Engineer: The target is the phosphocarrier protein HPr from Lachnospiraceae. Its site is a mostly helical surface with adjoining loops.

Target sequence: MVSKKVVVTNKTGLHARPASNLVAFCKNYNSKIFLSNGEKKVSAASIIHVLTLGVKTGTELEVIAEGEDEAKAVEEVVKFIEALED

Starting minibinder: SLIRALIALLRQLIRAKRAGDRGAIERTLADILSQAQLALRNESDGMARMTLQDLINVTKSVMAGEEEVAEVRNERVLRNLIDFFEDHVRENQ

Analyst: All structures here, and all judgments of whether binding rises, falls or holds, are computed rather than measured.

Engineer: What does E67→Q do to binding?

Analyst: It leaves predicted binding about the same, so the start remains the current lead. Neither side chain at this loop position keeps hold of the target, though binder F84 picks up target S20.

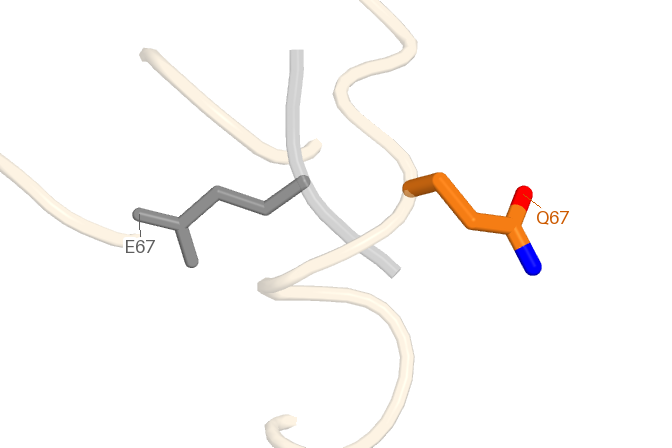
E67→Q with the old binder laid onto the new pose, old side chain gray and new orange; target residues, otherwise blue, are too distant to draw. Each close-up shows one of several predicted models, with close polar atoms joined by dashes; the text counts only contacts that most of the models share.

Engineer: Is the F84→L variant worse at binding than the current lead?

Analyst: No, it's predicted to be better and becomes the lead. On helix 4, phenylalanine rests against target A16, while leucine meets both A16 and S20. Binder N80 also settles against A16, and binder D87 forms a salt bridge with target R17. The smaller side chain may let the helix seat more snugly.

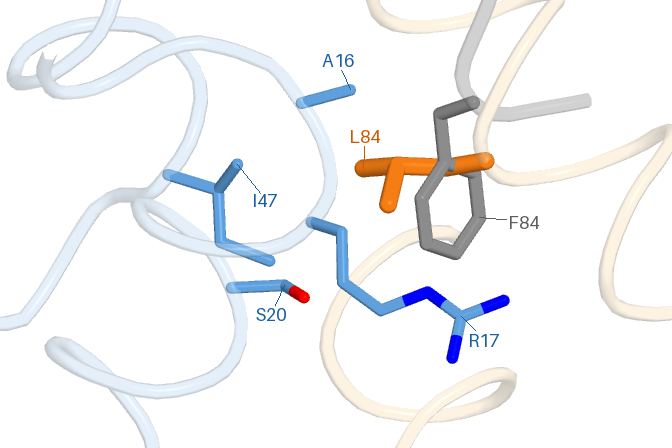
F84→L with target A16, R17, S20 and I47.

Engineer: Is binding diminished with A19→S?

Analyst: No, it is computed to be undiminished, and the lead stays. Neither residue at this helix 1 position engages the target steadily.

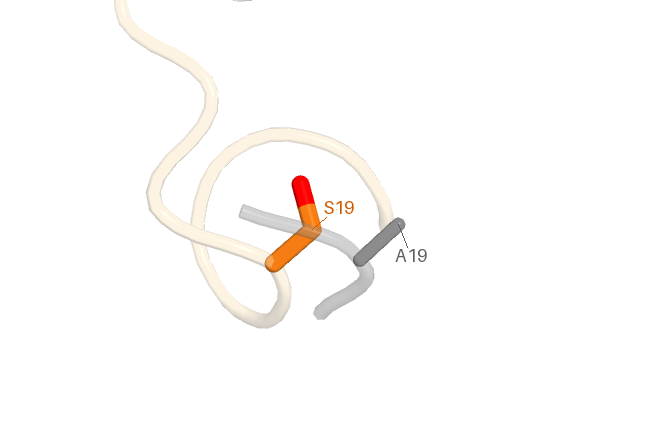
A19→S, with no target residue near enough to draw.

Engineer: Explain what N74→P does.

Analyst: It enhances predicted binding and is carried forward. Neither residue has a lasting target contact, so contacts don't explain the gain. Proline restricts the backbone and might steady this binder loop.

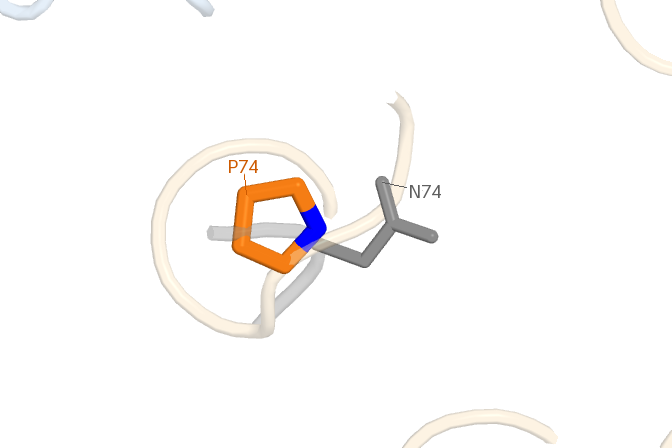
N74→P, with no target residue in drawing range.

Engineer: Is N80→Y worse than the current lead?

Analyst: Yes, it's predicted to be worse, so N80 stays. This helix 4 asparagine hydrogen-bonds to the backbone of target A16 and lies against A16 and L51. Tyrosine keeps that packing and adds target H15 but loses the hydrogen bond, apparently a poor trade.

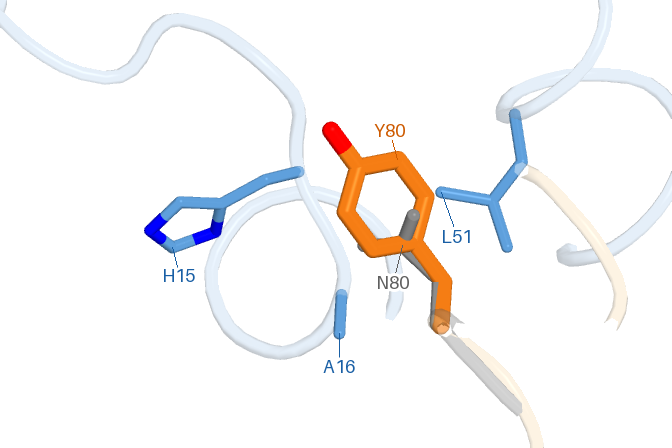
N80→Y with target H15, A16 and L51.

Engineer: Does E71→D diminish binding?

Analyst: No, expected binding is similar, and the lead is unchanged. Both acidic side chains only graze target K40 and T52 from the binder's loop, so shortening probably costs little.

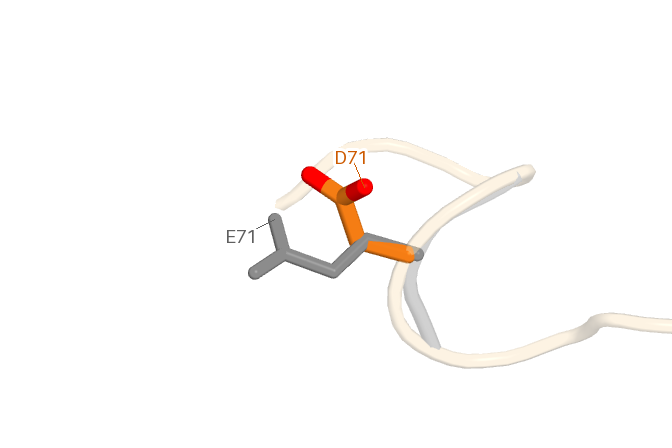
E71→D, with no target residue close enough to show.

Engineer: What is the effect of L55→F?

Analyst: It greatly impairs predicted binding and is dropped. Both residues press on target I48 from helix 3, so the contact partner alone doesn't explain the loss. The broad, rigid ring may fit badly in leucine's space.

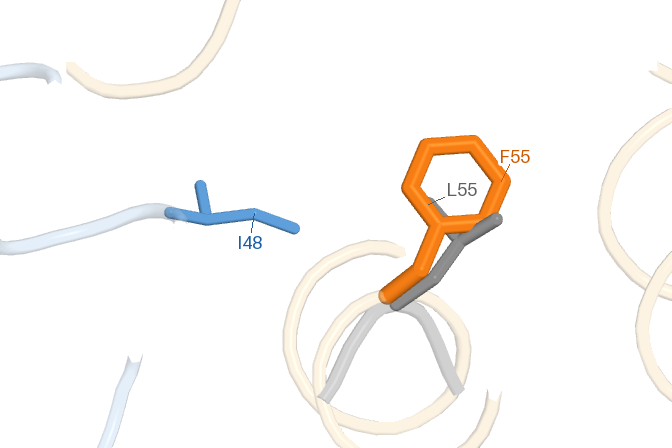
L55→F with target I48.

Engineer: Does L84→W bind worse than the current lead?

Analyst: Yes, it's modelled as worse, and leucine stays. Tryptophan retains target A16 and S20, reaches R17 and hydrogen-bonds to S20, but binder D87 loses its salt bridge to R17. The extra contacts seem not to compensate for accommodating an aromatic ring.

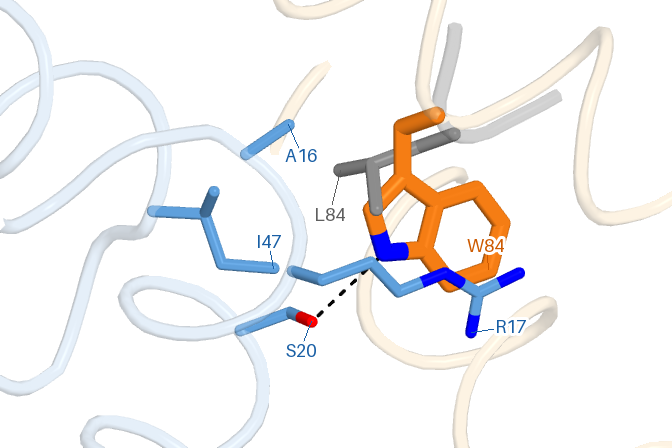
L84→W with target A16, R17, S20 and I47.

Engineer: Is binding diminished in the D54→T variant?

Analyst: Yes, severely in the prediction, so D54 is kept. From helix 3, aspartate hydrogen-bonds to target S46 and the backbone of I47 and I48, while nestling against S46 and I48. A carboxylate suits exposed backbone NH groups at a helix's start, which neutral threonine probably serves poorly. The variant can't be placed reliably on the target, so its contacts are unknown.

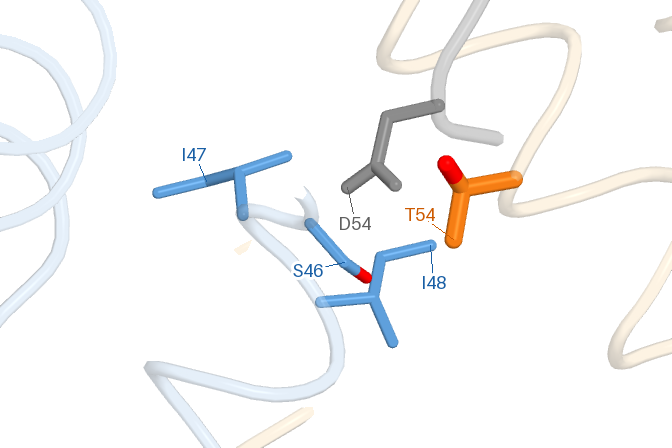
D54→T with target S46, I47 and I48.

Engineer: How does L84→Y affect binding?

Analyst: It sharply weakens computed binding and is discarded. Tyrosine touches target A16 and R17, giving up leucine's S20. Binder N80 shifts its packing from target A16 to H15, while binder M50 gains target S20 and binder L81 gains target L51. Phenylalanine, tryptophan and tyrosine all trail leucine, suggesting that aliphatic shape matters; size alone wouldn't explain tyrosine faring worse than tryptophan.

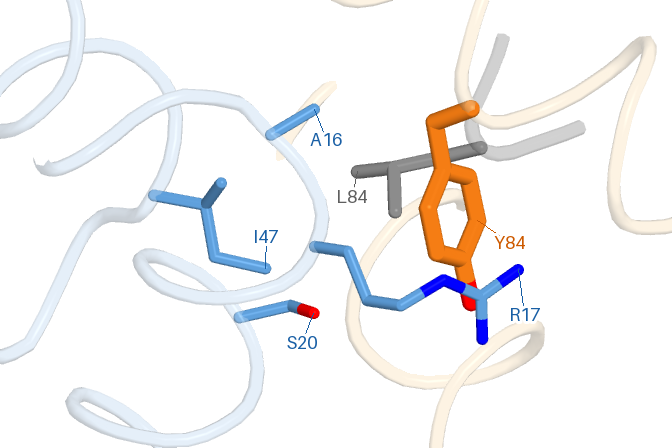
L84→Y with target A16, R17, S20 and I47.

Engineer: Is V62→I worse than the current lead?

Analyst: No, they're predicted to be comparable, and valine stays. Neither side chain at this helix 3 position maintains contact with the target.

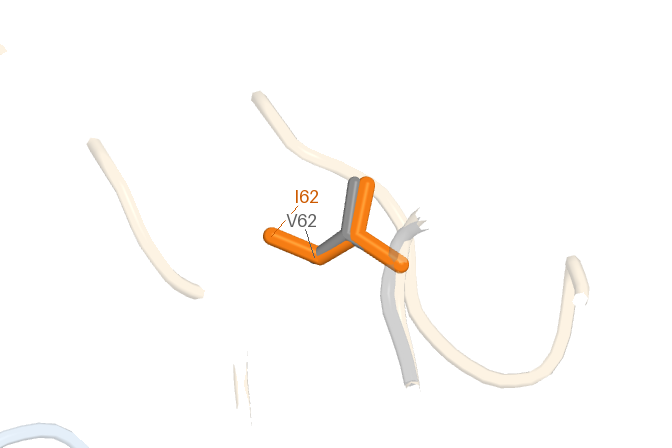
V62→I, with the target too distant to draw.

Engineer: Is binding reduced by E67→M?

Analyst: Yes, predicted binding falls, so E67 remains. In the current lead, this loop glutamate hydrogen-bonds to target H49, which methionine only brushes. Glutamine was tolerated earlier, so polarity may matter more than charge, although that comparison used a design without a steady H49 bond.

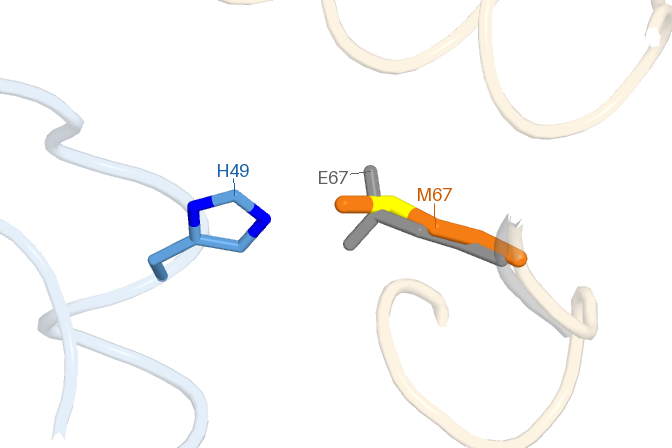
E67→M with target H49.

Engineer: Explain what D87→W does to binding.

Analyst: It leaves modelled binding about level and isn't adopted. On helix 4, tryptophan lies against target R17 in place of aspartate's salt bridge, and binder E91 loses its bridge to R17 too. Meanwhile, binder L84 gains R17 and binder N80 gains target H15. New packing plausibly offsets the lost charge pairing.

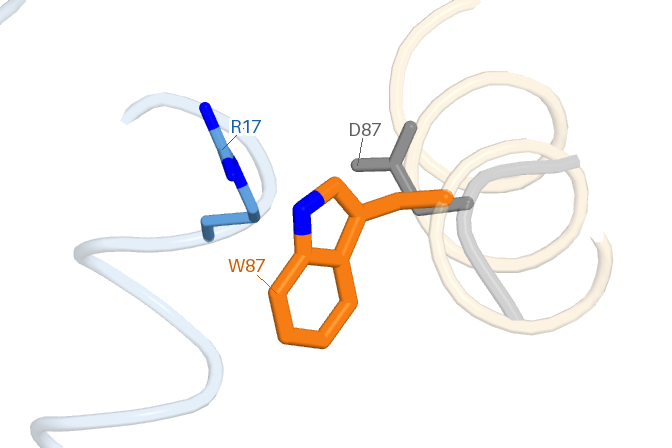
D87→W with target R17.

Engineer: Is the L55→I variant a poorer binder than the current lead?

Analyst: No, the predictions are comparable, and the lead holds. Isoleucine sits against target I48 just as leucine does. Given the phenylalanine result, this position appears to prefer a medium aliphatic side chain, with some freedom in branching.

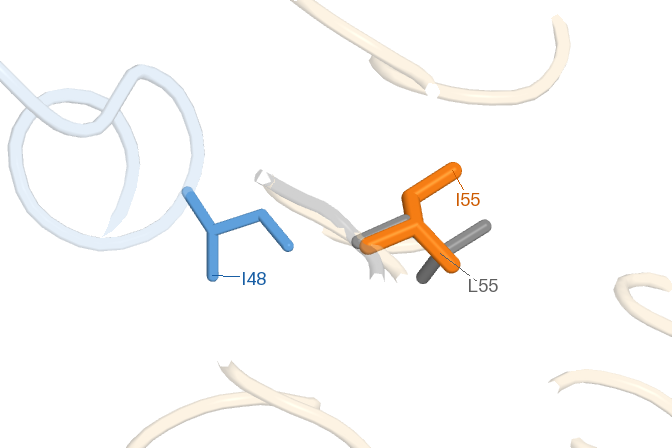
L55→I with target I48.

Engineer: Is binding diminished with D54→G?

Analyst: Yes, it's predicted to be greatly diminished, and aspartate stays. Glycine loses the hydrogen bonds to target S46 and the I47 and I48 backbone, and scarcely reaches those isoleucines. Binder M50 and T51 also lose I47, and binder L55 loses I48, though M50 gains target S20. Aspartate seems to hold the surrounding hydrophobic contacts in place.

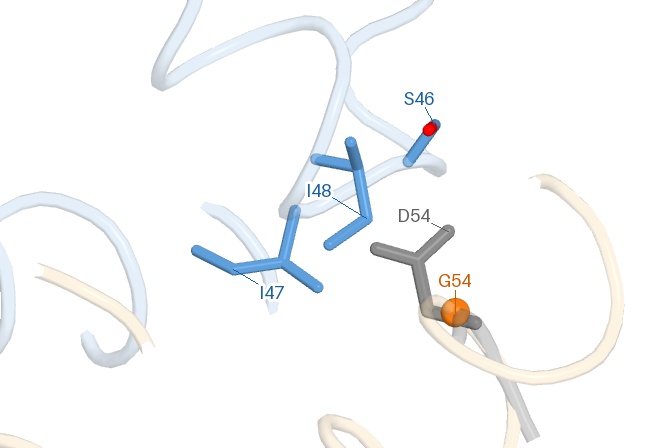
D54→G with target S46, I47 and I48.

Engineer: What does D54→V do?

Analyst: It heavily impairs expected binding and is set aside. No trustworthy bound arrangement emerges, so there are no new contacts to interpret. Valine's side chain cannot make aspartate's hydrogen bonds, and as with threonine and glycine, the missing carboxylate is the likely cause.

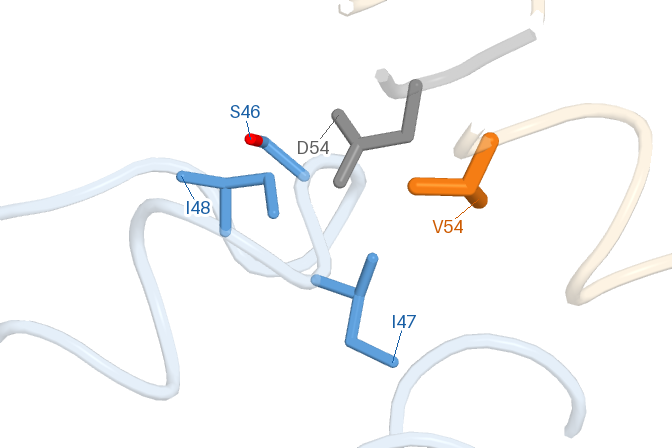
D54→V with target S46, I47 and I48.

Engineer: Is R73→F worse at binding than the current lead?

Analyst: No, it's predicted to be better and takes the lead. The loop arginine has no stable target partner, whereas phenylalanine leans on target I48. It probably extends the hydrophobic cover that binder L55, V58 and L81 give that side chain.

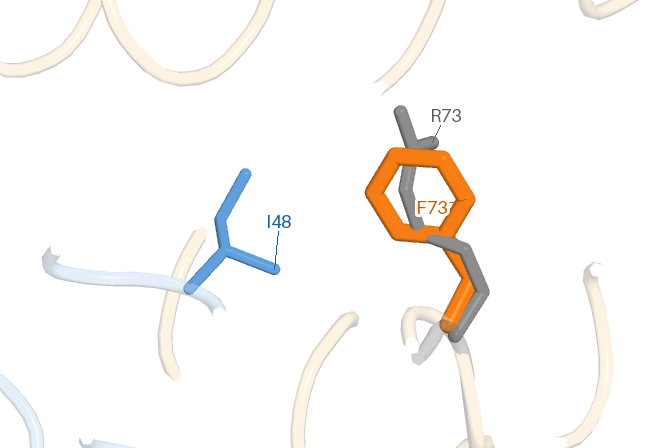
R73→F with target I48.

Engineer: Does R76→S diminish binding?

Analyst: No, computed binding is about the same, and the lead keeps R76. This helix 4 arginine hydrogen-bonds to the backbone of target L51, while serine makes no persistent contact. That bond appears to add little, perhaps because fixing a flexible arginine in place has its own cost.

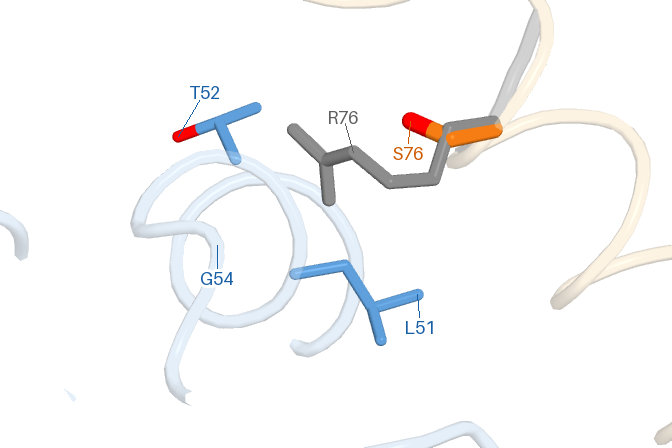
R76→S with target L51, T52 and G54.

Engineer: Which design ranks best overall?

Analyst: The one combining F84→L, N74→P and R73→F. It is predicted to bind far better than the start, with a confidently modelled interface.

Its sequence: SLIRALIALLRQLIRAKRAGDRGAIERTLADILSQAQLALRNESDGMARMTLQDLINVTKSVMAGEEEVAEVFPERVLRNLIDLFEDHVRENQ

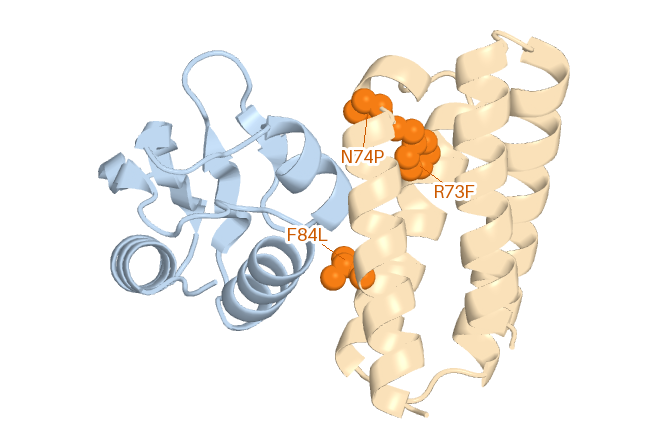
The whole final complex, target pale blue and binder pale orange, with side chains that differ from the start as orange spheres.

Engineer: What does this target want from a binder?

Analyst: Above all, the predictions favor aspartate at binder position 54, bonding to target S46 and the backbone of I47 and I48. Around target I48, they favor hydrophobic cover, with leucine or isoleucine at binder 55 and phenylalanine at 73. Binder M47, M50, T51, V58, V77 and L81 supply further packing, though no change tests them.

Near target A16, they favor leucine at binder 84 and a hydrogen-bonding asparagine at 80. In the binder's loop, they favor proline at 74 and a polar residue at 67, facing target H49. The binder's salt bridges to target R17 appear exchangeable for packing, and its R76 hydrogen bond looks dispensable.

The changes to avoid, by these predictions, are replacing binder D54, putting aromatic rings at 55 or 84, and trading the hydrogen bonds of N80 or E67 for tyrosine's bulk or methionine's nonpolar chain.